Biochemist: The target is 7,8-dihydroneopterin aldolase from Verrucomicrobiota, an enzyme of folate biosynthesis, and the binder is a nanobody.

Target sequence: MSRRLDTVFLEGVELFGYIGVLEHEKRNGQTFYIDVELGVDLRNAGRSDILAQTVSYAEVFSLAEQLMDEARCDLIESYAEQLSEEIFSYFDLVRTTCITVRKPEAPIDGKFRAAGITIRRERDE

Starting nanobody: QLQLVESGGGLVQAGGSMRLSCAASRNVIFSWMGWHRQAPGKQRELVAKIRIRRIDYADSVKGRFTISRDNTKNTVYLQMNSLKVEDTAVYYCAARDLVSGEVYWGQGTQVTVSS

Structure prediction before any mutation:
Amino acid sequence: MSRRLDTVFLEGVELFGYIGVLEHEKRNGQTFYIDVELGVDLRNAGRSDILAQTVSYAEVFSLAEQLMDEARCDLIESYAEQLSEEIFSYFDLVRTTCITVRKPEAPIDGKFRAAGITIRRERDE
Amino acid sequence: QLQLVESGGGLVQAGGSMRLSCAASRNVIFSWMGWHRQAPGKQRELVAKIRIRRIDYADSVKGRFTISRDNTKNTVYLQMNSLKVEDTAVYYCAARDLVSGEVYWGQGTQVTVSS
């Protein structure tokens, strides 16, 4: 019987960083918006009311923030991949990640609200 | 309740070295832990602070002190080299609880540097 996963999430996390291909992006930085959706089984935490049996979105936020502060890669895909790997490393209960990174100031000639990516990963592939 | 226990203080001659340890009662890796010090008649000041990926030092100790962490023991260390008489102080371990935002303090350990 396949088991549906519950979700712990953060939506619209606003972080300032220096990710980008262009020199002014690397020098000046810009704001990014991050969504994180974590697949977990929350039944034990919900029935026991025990904090250790869930995933702290405050800790996930702190991780995402610290990775953005250090990030100097060219691609937002690289940031998202690293964040997914770190989430799996620190949060044993997490079975899947879905991470969206939006870049409102993407250097594209045209009208849009934001460009971005979403990656989806499962623990151990 | 987050509890912090310092160890490793004592008396040392100027130019010497000393290592302080601070054990936390639970994991605080996603916030910060660090060391502050208070010399007689002075205000408590930051010495060093460590987060997951970031370390900050006070200018007065940069290059002489090193903060490090052993996550398996929930412990941070302050390696103090080239100690000076002006480093004499009570050294306090501190950590911020991520959820409450409160800062918790150890009881402090005396470091005395003699000339």

Where is the site?

Structural biologist: On a mostly helical surface spanning target residues 58 to 70 and 82 to 91. Numbering is sequential along each chain, without an antibody scheme. All structures and changes in binding here are computed, not measured.

Biochemist: What does I52W+R53L+R54M do in the nanobody's CDR2?

Structural biologist: The starting design has no reliable placement, so its contacts are unknown. Predicted binding is reduced. The mutant trades two positive charges for hydrophobic bulk, but its pose is also uncertain and offers no explanation.

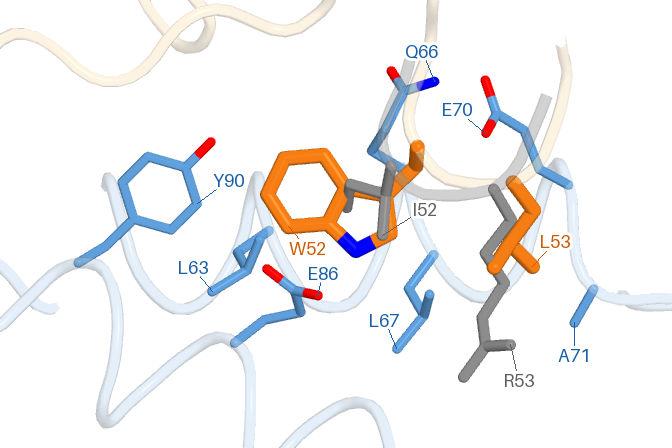
I52W and R53L near target L63, E70 and E86, with old side chains gray, new ones orange and target residues blue. Dashes in these pictures mark polar contacts in a single prediction; the text counts only contacts that most of the models share.

Biochemist: And I29F+S31K+I52F, which also involves CDR1?

Structural biologist: Again the old residues have no known partners. This mutant is expected to reduce affinity, and the added rings and lysine leave the pose unresolved.

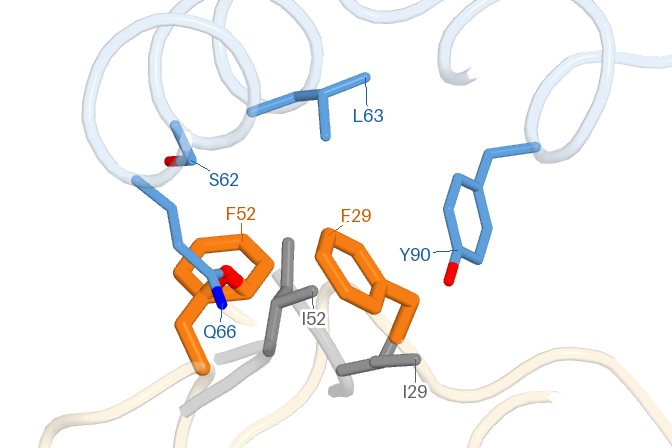
I52F and I29F near target S62, L63, Q66 and Y90.

Biochemist: What about F30M+R51L+I52K?

Structural biologist: These sit in the same loops, with no contacts to compare. They are predicted to destabilize the complex. No dependable pose shows why, and the start remains the running best.

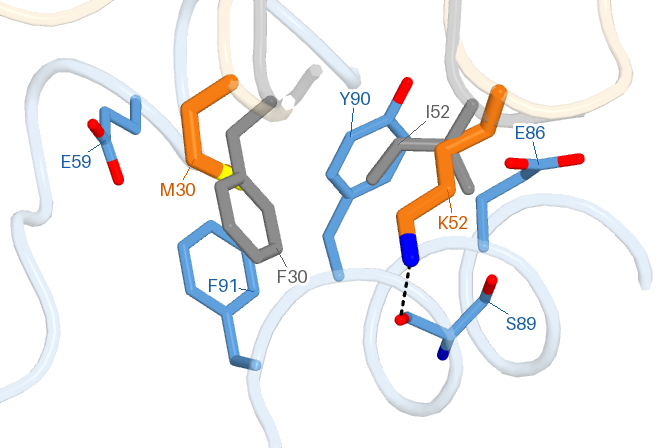
F30M and I52K near target E59, E86, Y90 and F91.

Biochemist: What happens with R54H alone?

Structural biologist: It replaces a long, charged CDR2 side chain, partners unknown, with a compact polar ring. Predicted binding is improved, making this the running best. A credible pose emerges, although the histidine only grazes target Q66, too little to explain the gain.

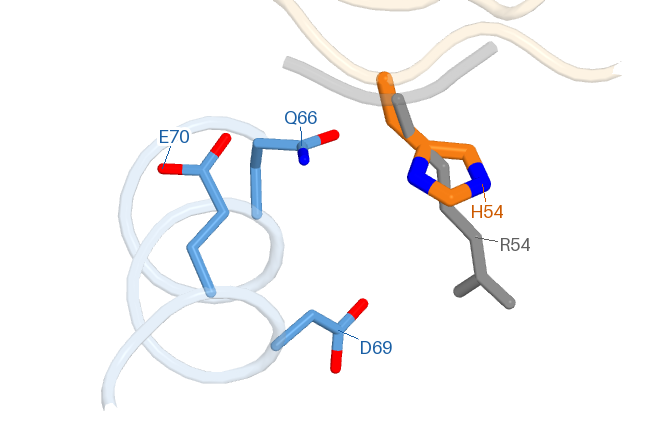
R54H near target Q66, D69 and E70.

Biochemist: From there, R51H+R53H+L98M?

Structural biologist: Binder R51 hydrogen-bonds to target S62 and forms a salt bridge with E65. Binder R53 pairs with target E70 and E86, and L98 in CDR3 rests against target A58, E59 and S62. The modelled interface deteriorates sharply. The pose becomes uncertain, perhaps because mostly neutral histidines cannot sustain those salt bridges.

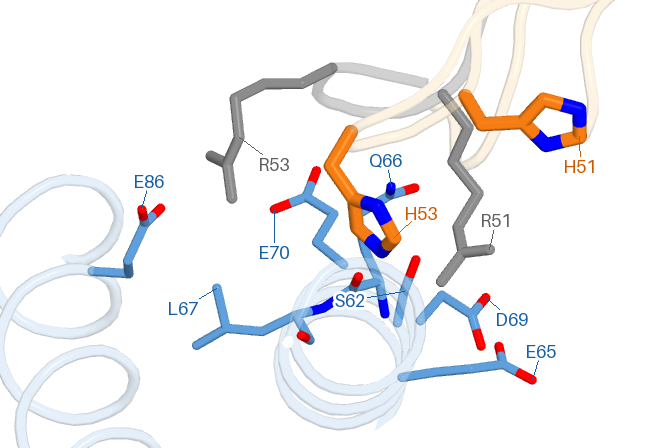
R53H and R51H near target S62, E65, E70 and E86.

Biochemist: How does R51E+I52L+L98N fare?

Structural biologist: Besides R51 and L98, it changes I52, which lies against target L63 and Q66. It is expected to reduce affinity greatly. There is no trustworthy pose, but glutamate could repel target E65, and asparagine offers less hydrophobic surface than leucine.

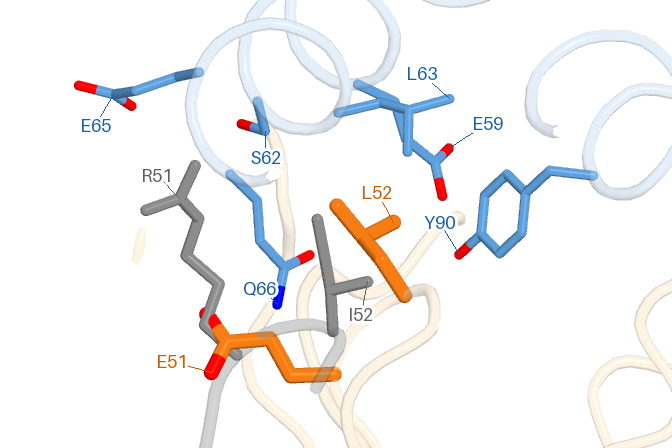
I52L and R51E near target S62, L63, E65 and Q66.

Biochemist: And I29L+I52L+V99L, one edit in each CDR?

Structural biologist: I29 touches target Y90, I52 meets target L63 and Q66, and V99 just brushes target A58. Predicted binding is reduced, with no settled placement. Each edit removes a beta-branched side chain, so shape may matter beyond hydrophobicity.

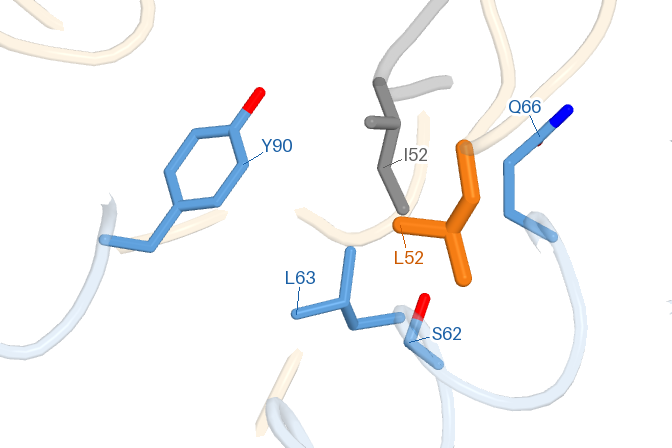
I52L near target S62, L63, Q66 and Y90.

Biochemist: What of F30E+R51L+R53Y?

Structural biologist: Both salt-bridging arginines change, along with F30, which nestles among target E59, S62, L63, Y90 and F91. This is predicted to destabilize the complex severely. New contacts cannot be assigned, but adding a carboxylate while removing positive charges probably suits this acidic surface poorly.

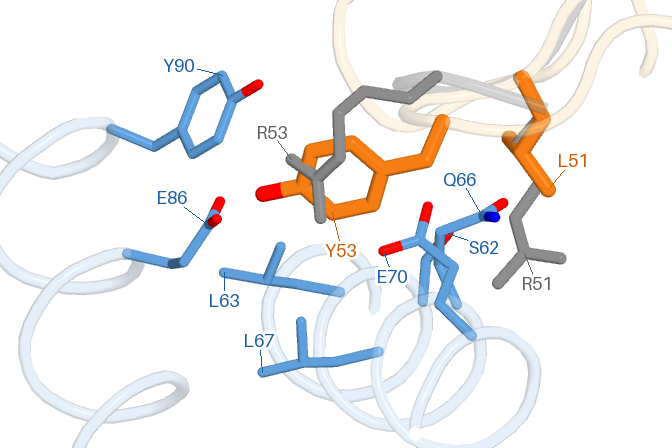
R53Y and R51L near target S62, Q66, E70 and E86.

Biochemist: Suppose the combination is R51L+I52D+R53Y?

Structural biologist: The same arginines go, plus the isoleucine beside target L63 and Q66. Predicted binding is again much reduced, and the pose is unresolved. Burying aspartate against leucine would plausibly add to the cost of the missing salt bridges.

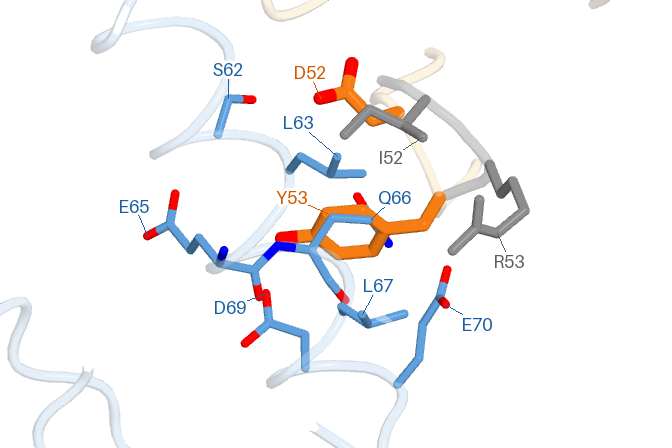
R53Y and I52D near target L63, Q66, L67 and E70.

Biochemist: What does R51Y do by itself?

Structural biologist: It isolates the arginine that engages target S62 and E65. The modelled interface deteriorates greatly, leaving no reliable pose. Tyrosine cannot form the salt bridge, and its rigid ring may fit badly where a flexible chain lay.

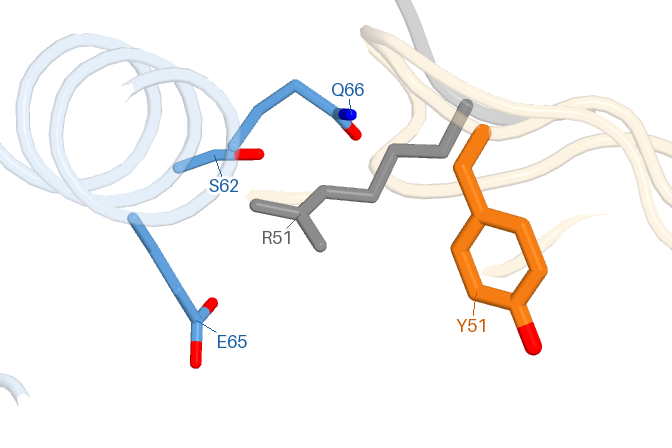
R51Y near target S62, E65 and Q66.

Biochemist: And R51K+R53Y+L98W?

Structural biologist: These replace the arginines paired with target E65, E70 and E86, and the leucine on target A58, E59 and S62. The mutant is expected to reduce affinity sharply. Its placement is uncertain; the large rings might crowd the interface, but no single edit can be blamed.

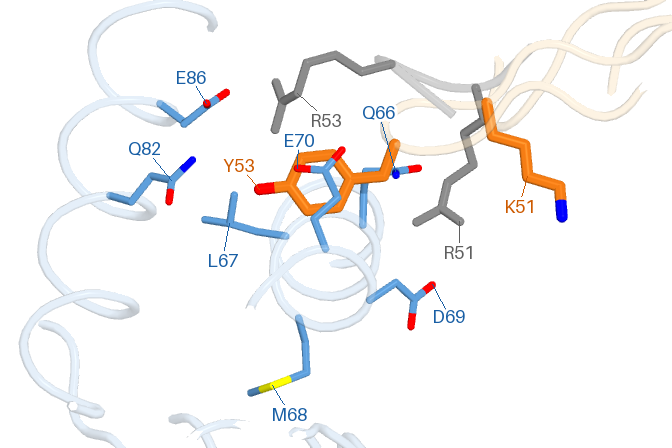
R53Y and R51K near target Q66, E70, Q82 and E86.

Biochemist: How about R51K+R53T+D97N?

Structural biologist: The same arginines change, along with D97 in CDR3, which has no lasting target contact. This is predicted to stabilize the complex and becomes the running best. The pose shifts: K51 lies against target E70, while T53 hydrogen-bonds to E70 through backbone and side chain and touches target Q82. N97 still has no steady partner.

In CDR1, F30 leaves target E59 and S62, I29 gains target E59 and F91, and S31 meets target Q66. The earlier salt bridges therefore seem dispensable in this arrangement. Since the previous mutant also has R51K, the accompanying edits make the difference between the two.

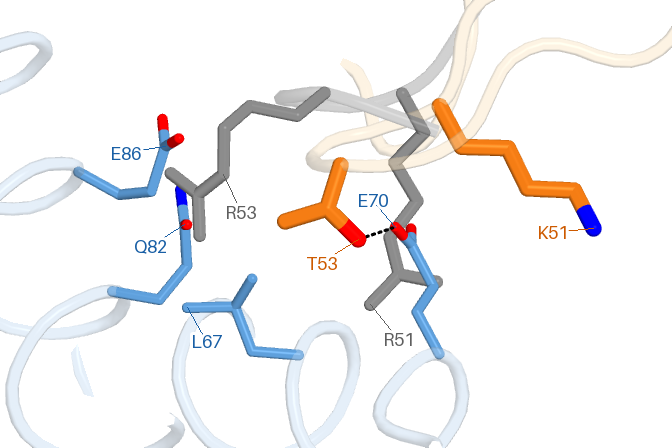
R53T and R51K near target L67, E70, Q82 and E86.

Biochemist: On that background, V28S+T53R+S100T?

Structural biologist: T53 contacts target E70 and Q82, whereas V28 in CDR1 and S100 in CDR3 have no steady partners. The modelled interface improves, and all three edits carry forward. R53 keeps the backbone bond to target E70, lies along L67, Q82 and E86, and forms salt bridges with E85 and E86. Its reach and charge are a plausible reason, as S28 and T100 make no persistent contact, but this mutant does not separate the three.

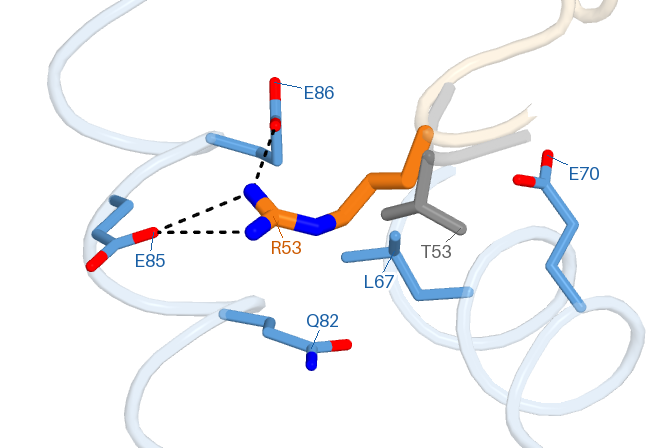
T53R near target L67, E70, Q82, E85 and E86.

Biochemist: What follows from I52M+H54N+V99H?

Structural biologist: I52 now sits among target L63, Q66, L67, E86 and Y90. H54 rests on and hydrogen-bonds to target E70, and V99 touches target A58 and E59. Predicted binding is greatly reduced. M52 loses target L67 and E86 while leaning onto E70, and N54 keeps the hydrogen bonds without the packing. H99 exchanges target E59 for a hydrogen bond to S62, and binder S31 leaves target Q66. A looser fit probably outweighs the new bond.

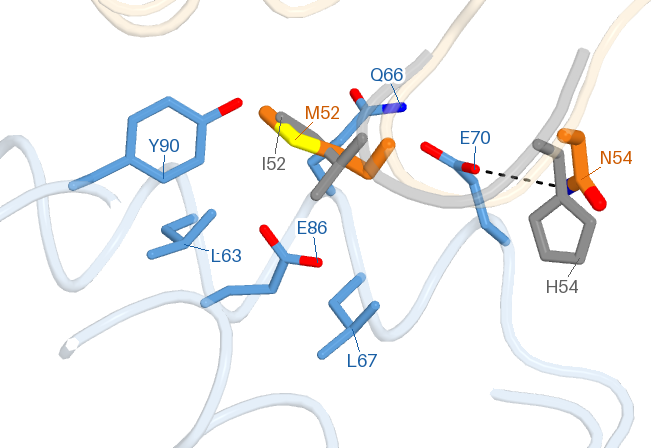
I52M and H54N near target L63, L67, E70, E86 and Y90.

Biochemist: And R53N alone?

Structural biologist: That removes the arginine lying on target L67 and Q82 and pairing with E85 and E86. It is predicted to destabilize the complex. N53 retains the backbone bond to target E70 and hydrogen-bonds to Q82, but the salt bridges vanish and binder I52 loses target L63 and Y90. New hydrogen bonds elsewhere, including binder N71 to target E86, apparently do not compensate. That supports a long, positive side chain here.

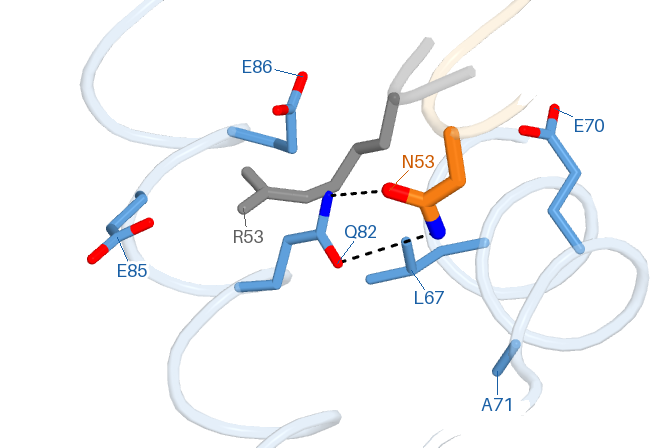
R53N near target L67, E70, Q82, E85 and E86.

Biochemist: What about S31A+K51V+H54F?

Structural biologist: S31 touches target Q66, while K51 and H54 both meet target E70, the histidine with hydrogen bonds. The modelled interface deteriorates severely. A31 keeps its contact, V51 touches target Q66 and E70, and F54 rests on target L67 and E70 without hydrogen bonding. Binder I52 loses its backbone bond to E70 and its packing on L67 and Y90, though binder N71 gains target S89 and Y90. Hydrophobic contact seems a poor substitute for polar partners around the E70 carboxylate.

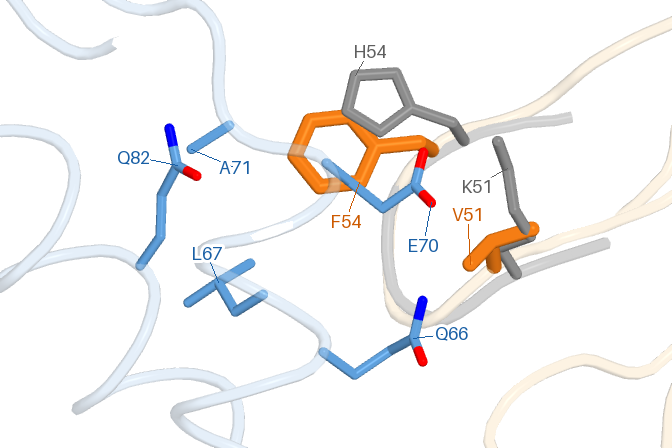
H54F and K51V near target Q66, L67 and E70.

Biochemist: Which design is best overall?

Structural biologist: The one carrying V28S+R51K+R54H+D97N+S100T, with position 53 back to its original arginine. Its predicted binding is greatly improved over the start, and its interface is modelled with confidence.

Final nanobody: QLQLVESGGGLVQAGGSMRLSCAASRNSIFSWMGWHRQAPGKQRELVAKIKIRHIDYADSVKGRFTISRDNTKNTVYLQMNSLKVEDTAVYYCAARNLVTGEVYWGQGTQVTVSS

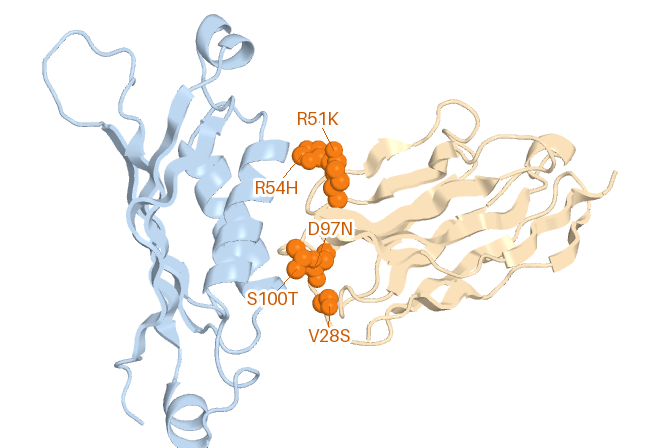
The whole final complex, with the target pale blue, the binder pale orange and side chains differing from the start as orange spheres.

Biochemist: So what does this target want from a binder?

Structural biologist: The predictions favor a CDR2 that combines close packing with partners for the target's glutamates. Binder I52 supplies a branched hydrophobic side chain for target L63, L67 and Y90, and R53 supplies length and positive charge for target E85 and E86. Target E70 accepts hydrogen bonds from the backbone of binder residues 52 to 54 and from the polar H54 ring, with K51 alongside.

Around that core, they favor aliphatic side chains: I29 on target E59, Y90 and F91, L98 on target S62, L63 and Q66, and V99 on target A58 and E59. Small S31 meets target Q66, and framework K73 touches target Y90.

Single edits argue against tyrosine at binder position 51, asparagine at 53 and, in the starting design, arginine at 54. With less certainty, because the edits come in groups, the predictions also disfavor acidic residues at 30, 51 or 52, other replacements for I52, and stripping target E70 of its polar partners.